# Sequence variants of an antibody Fv against an ACT domain-containing protein

The target is an ACT domain-containing protein from Phascolarctobacterium, of which the sequence shown may be a single domain. Its site combines a lysine-bearing helical face with a neighbouring strand and nearby acidic residues. The binder is an antibody Fv, made of heavy-chain (HC) and light-chain (LC) variable domains. All structures are computer models, and all effects on binding are predicted from them rather than measured.

Target sequence: MFLIGGIKMFEKVLVTGQNDETLLPRVLRVLSKQGAQVRSLRMDAEENRLKLEIQLADVAAAQVAKLLAKQVAVESVATMA

Starting Fv: VH: QVQLVQSGAEVKKPGASVKVSCKASGYTFTAYYLNWMRQAPGQGLEWMGWISPNSGSTTYADKFQGRVTFTLDTSISTAYMELSRLRSDDTAVYYCARYSLSKSAGIGLSIWGQGTLVTVSS VL: DVVMTQSPLSLPVTLGQPASISCRSSQSLVDENGDNDLHWYLQKPGQSPQLLIYEASNRFSGVPDRFSGSGSGTDFTLKISRVEAEDVGVYYCMQDNPDPYTFGQGTKLEIK

Numbering runs sequentially along each chain and follows no antibody convention. Binder residues carry the prefix HC or LC, and unprefixed residues belong to the target. Initially, the HC loops cover E11, D58, the helix from A62 to K70 and the strand from E75 to T79, while the LC loops gather around K66, L67 and K70. Each mutant is made from, and compared with, the parent sequence, meaning the best design at that point.

## The heavy-chain loops along the target strand

The HC S102→T mutant is predicted to leave the binder about as able to bind the target, and the parent sequence is retained. In CDR-H3, the serine only grazes E75 and S76. Threonine adds a methyl group and rests against S76, while LC E32 gains contact with K33, but the extra packing brings no evident advantage.

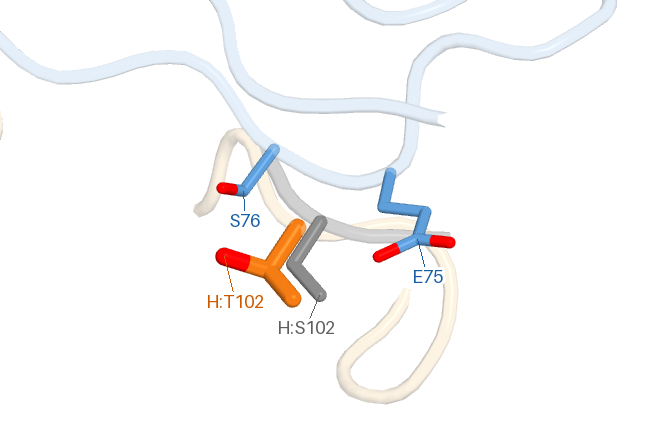
HC S102→T beside target E75 and S76, with the old side chain in gray, the new one in orange and target residues in blue. The close-ups each come from a single predicted structure, whose polar contacts are dashed; only those that persist from model to model count as bonds in the text.

With HC Y33→I, the binder is expected to bind far less tightly, so tyrosine stays. This CDR-H1 residue lies against A62 and T79 and hydrogen-bonds to E11 and the A62 backbone, linking helix and strands. The mutant cannot be placed reliably on the target, plausibly because isoleucine has neither the reach of the ring nor its hydroxyl group.

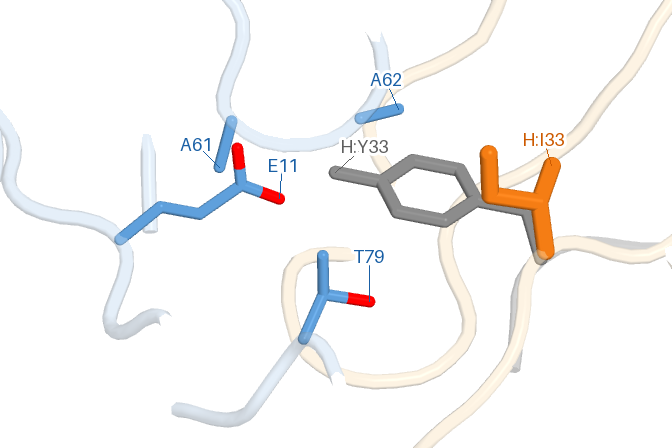
HC Y33→I with target E11, A61, A62 and T79.

HC N54→A outperforms the parent sequence by a wide predicted margin and is carried forward. In CDR-H2, asparagine hydrogen-bonds to the backbone of M80 and A81 and touches M80, whereas alanine fits against both T79 and M80. Hydrogen bonds to a chain terminus may scarcely repay the cost of stripping water from an amide, which would make a compact nonpolar contact more favorable.

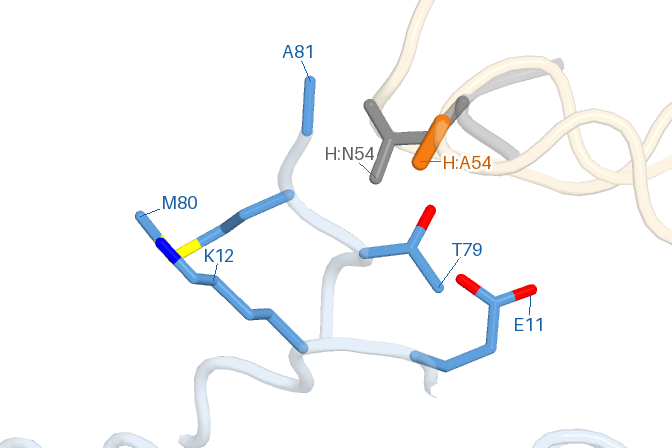
HC N54→A near target T79, M80 and A81.

## The CDR-L1 and CDR-H2 flanks

LC N33→W, compared with the new parent sequence, is predicted to reduce affinity greatly and is discarded. This CDR-L1 asparagine sits against L67 and hydrogen-bonds to its backbone and to Q71. No dependable bound arrangement emerges with tryptophan, suggesting that a bulky indole cannot replace a small amide at the end of the helix.

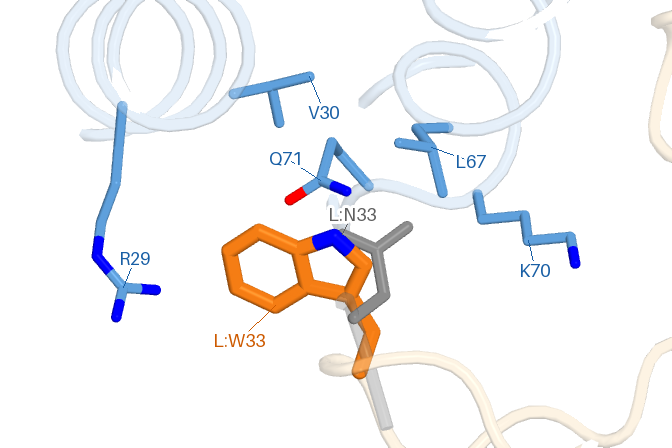
LC N33→W among target V30, L67, K70 and Q71.

Against the target, the HC A54→E mutant is computed to perform far worse than the parent sequence, which is kept. The models give no settled placement for it. Glutamate would put a longer, charged side chain where alanine meets T79 and M80, and repulsion from nearby E11 may add to the cost.

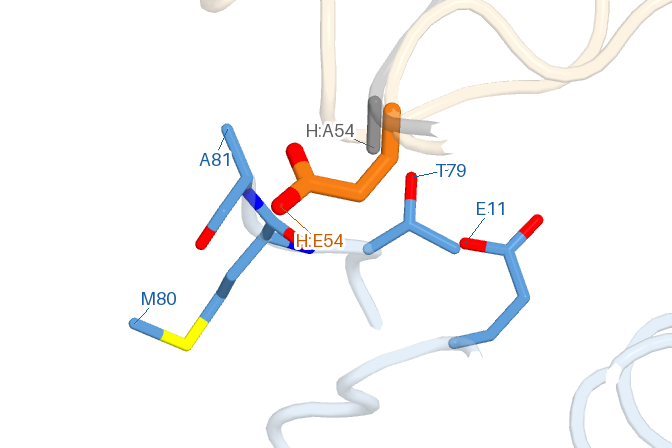
HC A54→E laid onto the earlier design's pose, with target E11, T79, M80 and A81.

The HC A54→F mutant is predicted to leave the binder much less able to bind, and alanine again stays. Phenylalanine keeps the position nonpolar, yet the bound geometry becomes uncertain. Since alanine surpasses asparagine, glutamate and phenylalanine alike, the simplest inference is that the space beside T79 and M80 suits a small side chain.

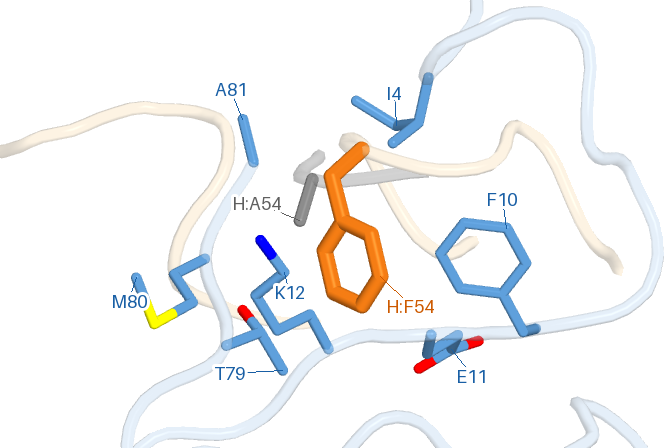
HC A54→F with target F10, E11, K12, T79 and M80.

## CDR-H3 and the surroundings of K70

With HC S102→M, the binder is expected to bind far less tightly, and the mutation is dropped. In the current parent sequence, serine lies against S76, while the methionine mutant has no reliable pose. Given the earlier tolerance of threonine, this position seems to accept short hydroxyl-bearing residues more readily than a long, flexible, nonpolar one.

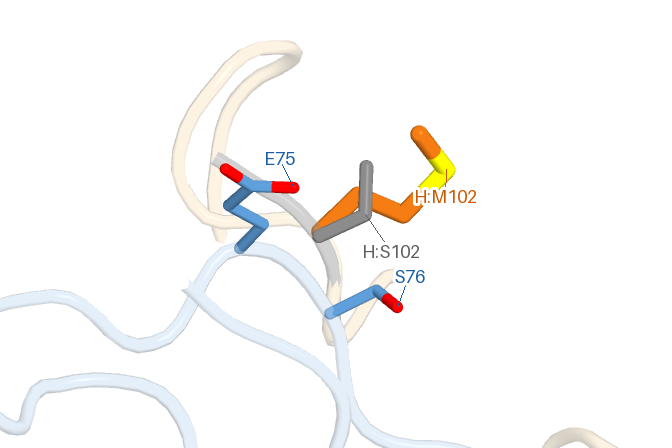
HC S102→M beside target E75 and S76.

LC D37→L falls far below the parent sequence in predicted binding and is not retained. The CDR-L1 aspartate forms a salt bridge with K70, as do LC D31 and LC E55. Leucine cannot pair with that charge, and the modelled complex is poorly defined, so the remaining carboxylates apparently do not compensate.

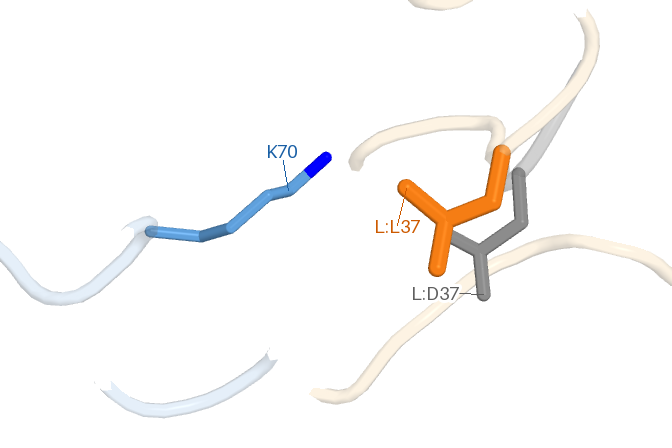
LC D37→L next to target K70.

HC L101→V/K103→M, compared with the parent sequence, is predicted to reduce affinity sharply and is set aside. HC L101 nestles among A65, K66, A69 and V77, and pairs its backbone with that of V77. HC K103 lies along K70 and V74, hydrogen-bonds to the backbone of Q71 and V74, and makes a main-chain bond with E75. The mutant yields no trustworthy placement. Valine shortens the nonpolar reach and methionine removes the charged amino group, so either or both could be responsible.

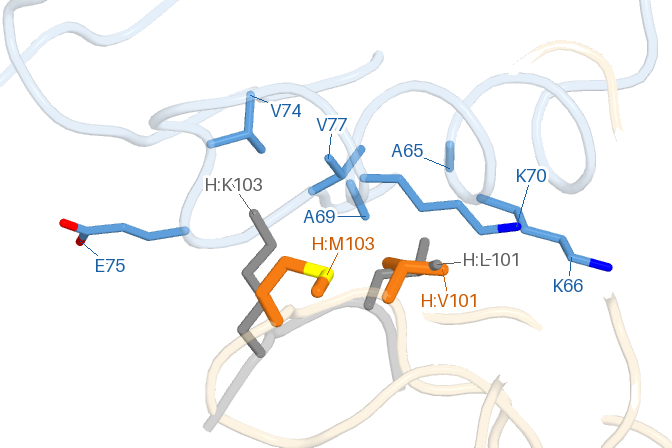
HC L101→V/K103→M with target A65, K66, A69, K70, V74, E75 and V77.

The HC L101→Y/K103→R mutant is computed to perform far worse than the parent sequence, which stands. Tyrosine preserves most of the leucine contacts but loses A69. Arginine exchanges the whole lysine network for a hydrogen bond to the K70 backbone. Elsewhere, HC S55 and HC I107 gain packing against E11 and K70 respectively, and HC S57 loses its hydrogen bond to D58. Keeping bulk and positive charge thus seems insufficient, although the effects of the mutations cannot be separated.

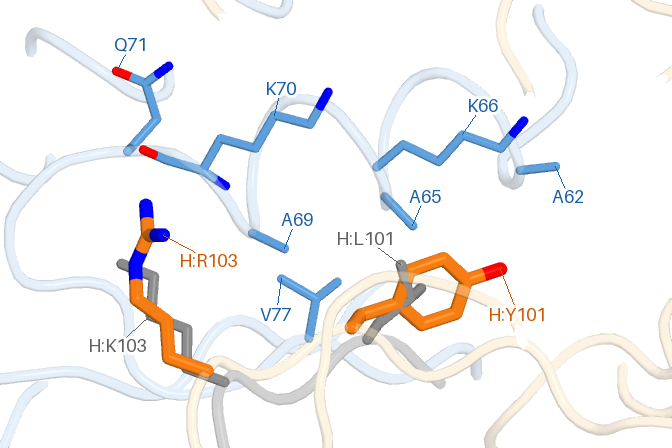
HC L101→Y/K103→R with target A65, K66, A69, K70, Q71 and V77.

## The rim of the site

The HC S57→D mutant is predicted to leave the binder far less able to bind, so serine is kept. This CDR-H2 serine touches D58 and hydrogen-bonds to it. Aspartate makes no lasting contact with the target, probably because the carboxylates repel each other. Across the interface, LC N33 also loses its packing against L67.

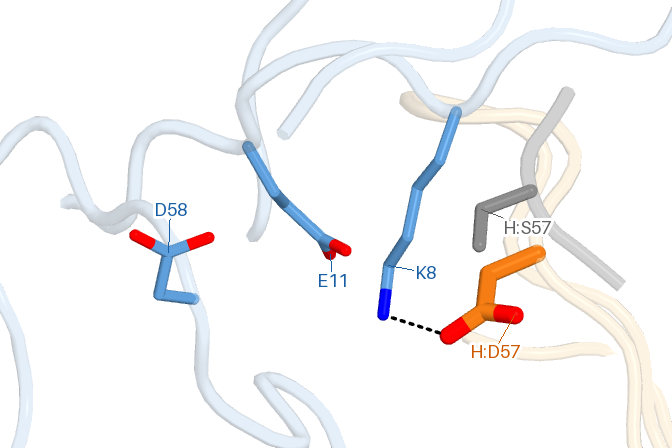
HC S57→D near target K8, E11 and D58.

With LC E32→D/N58→K, the binder is expected to bind more tightly, and both mutations enter the parent sequence. In CDR-L1, glutamate only brushes K33, Q34 and L67, whereas the shorter aspartate settles against K33 and L67 and hydrogen-bonds to Q34. HC I107 also gains contact with K70. LC position 58, in CDR-L2, has no persistent target contact with either side chain. The contacts point to aspartate, which offers the same charge with less flexibility, but no mutant isolates its contribution.

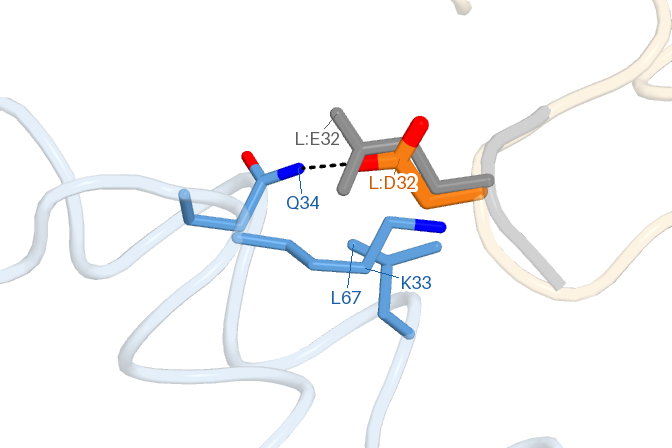
LC E32→D with target K33, Q34 and L67.

## CDR-H1, CDR-H3 and the adjoining light-chain loops

HC Y32→N outperforms the parent sequence in predicted binding and is carried forward. The CDR-H1 tyrosine skims V77 and T79, and asparagine retains only a marginal contact with T79. The contacts do not explain this gain.

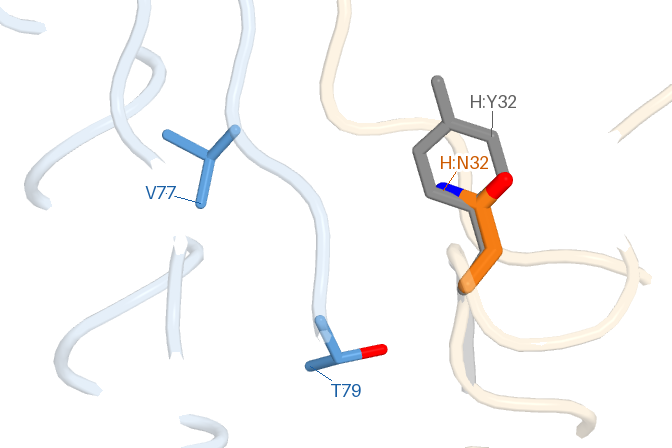
HC Y32→N beside target V77 and T79.

HC S104→A, compared with the updated parent sequence, is predicted to roughly preserve affinity and is not adopted. Neither residue engages the target consistently from this part of CDR-H3, so the serine hydroxyl appears dispensable.

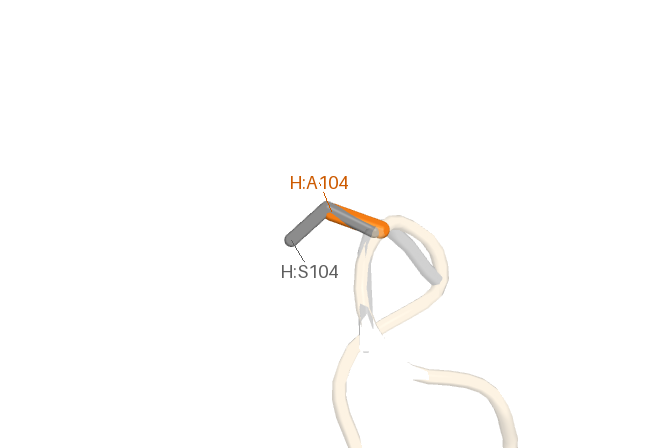
HC S104→A, with no target residue close enough to be drawn.

Against the target, the HC A31→G/L109→P mutant is computed to perform worse than the parent sequence and is dropped. Glycine keeps the main-chain hydrogen bonds that alanine makes from CDR-H1 to T79, and HC position 109, in CDR-H3, has no stable target contact before or after. The contacts therefore offer no explanation. Glycine loosens a backbone and proline constrains it, so either might disturb loop shape.

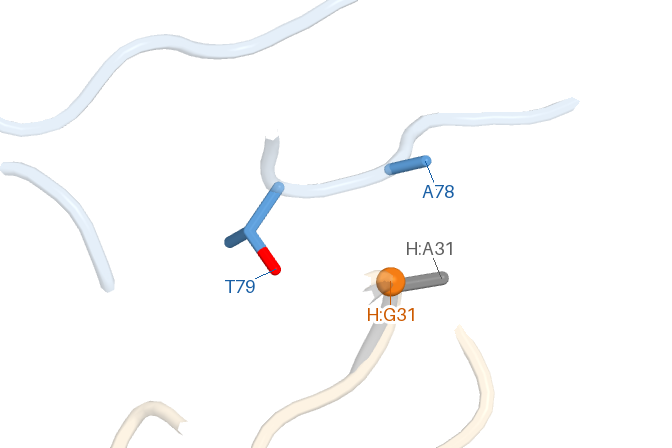
HC A31→G next to target A78 and T79.

The HC N32→H/LC D99→W mutant is predicted to leave the binder less able to bind, and neither mutation is kept. Histidine lightly touches V77 as well as T79, much as tyrosine does at this position. In CDR-L3, tryptophan gives up the faint contact of aspartate with K66. That lysine loses its hydrogen bond to LC Y101 and gains salt bridges with LC D37 and LC D96, while HC A31 gains packing against A78. New salt bridges thus do not guarantee improvement, and the decline cannot be assigned to either mutation alone.

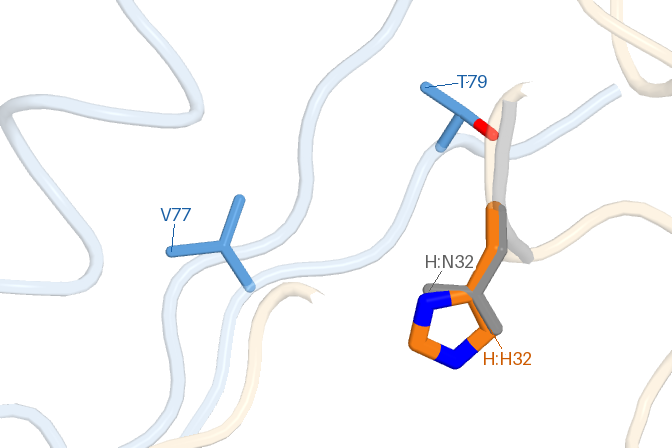
HC N32→H beside target V77 and T79.

With HC A31→S, the binder is expected to bind about as tightly, and alanine remains. The hydrogen bonds to T79 persist, as they do with glycine. They come from the binder's main chain, which probably explains why an added hydroxyl matters little.

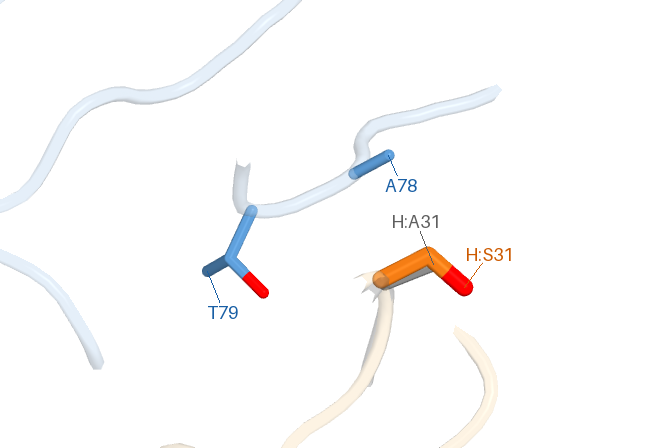
HC A31→S next to target A78 and T79.

HC I107→Q/LC D35→W underperforms the parent sequence in predicted binding and is not retained. In CDR-H3, isoleucine covers A69 and K70, whereas glutamine keeps only A69 and hydrogen-bonds to its backbone. In CDR-L1, tryptophan lies against K70, which aspartate scarcely reaches. HC K103 trades its packing against K70 for a bond to the A69 backbone, and HC S102 gains contact with S76. Meanwhile, LC D32 loses its backbone bond to K33, and LC N33 its packing against L67. The rearrangement around K70 may cost more than it returns, though the share of each mutation is unknown.

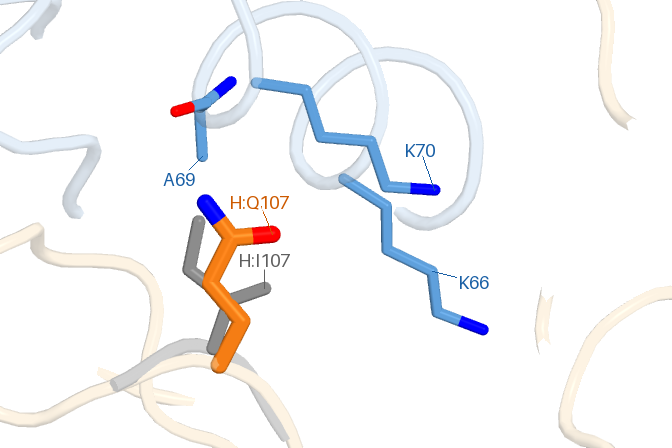
HC I107→Q with target K66, A69 and K70.

## The interface as a whole

The best design of the series carries HC Y32→N/N54→A and LC E32→D/N58→K. It is predicted to bind far better than the starting Fv, and its interface is modelled with confidence.

Final Fv: VH: QVQLVQSGAEVKKPGASVKVSCKASGYTFTANYLNWMRQAPGQGLEWMGWISPASGSTTYADKFQGRVTFTLDTSISTAYMELSRLRSDDTAVYYCARYSLSKSAGIGLSIWGQGTLVTVSS VL: DVVMTQSPLSLPVTLGQPASISCRSSQSLVDDNGDNDLHWYLQKPGQSPQLLIYEASKRFSGVPDRFSGSGSGTDFTLKISRVEAEDVGVYYCMQDNPDPYTFGQGTKLEIK

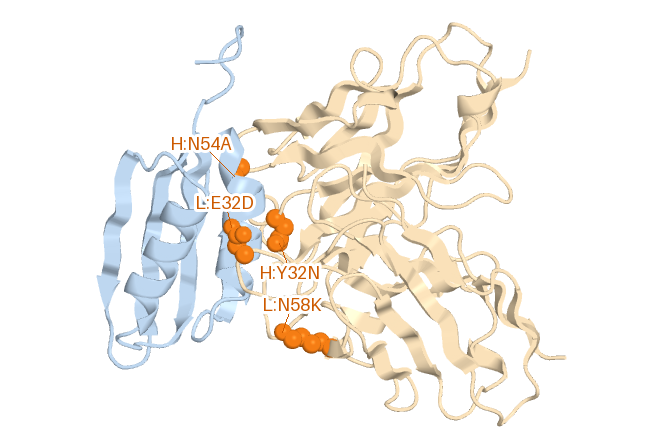
The whole final complex, with the target in pale blue, the binder in pale orange and side chains that differ from the start as orange spheres.

The predictions favor a binder that spans helix and strand with closely fitted side chains: a tyrosine at HC 33 between A62 and T79, a leucine at HC 101 between the helix and V77, and a lysine at HC 103 reaching the backbone of Q71 and V74. The evidence for the last two comes only from paired mutations. In CDR-H2, they favor small residues, with alanine at HC 54 against T79 and M80, and neutral hydrogen-bond donors facing the acidic residues, as HC S52 and HC S55 face E11 and HC S57 faces D58.

On the light chain, the preferred design surrounds K70 with carboxylates, notably LC D37, and keeps a small amide at LC 33 beside L67 and Q71. Aspartate at LC 32 is favored in combination with lysine at LC 58. Asparagine is preferred to tyrosine at HC 32 despite making little contact, while HC 31, HC 102 and HC 104 tolerate conservative exchanges among small residues.

The predictions disfavor larger side chains at HC 54, methionine at HC 102, a bulky ring at LC 33, negative charge opposite D58, and the loss of either the HC Y33 side chain or the salt bridge from LC D37 to K70.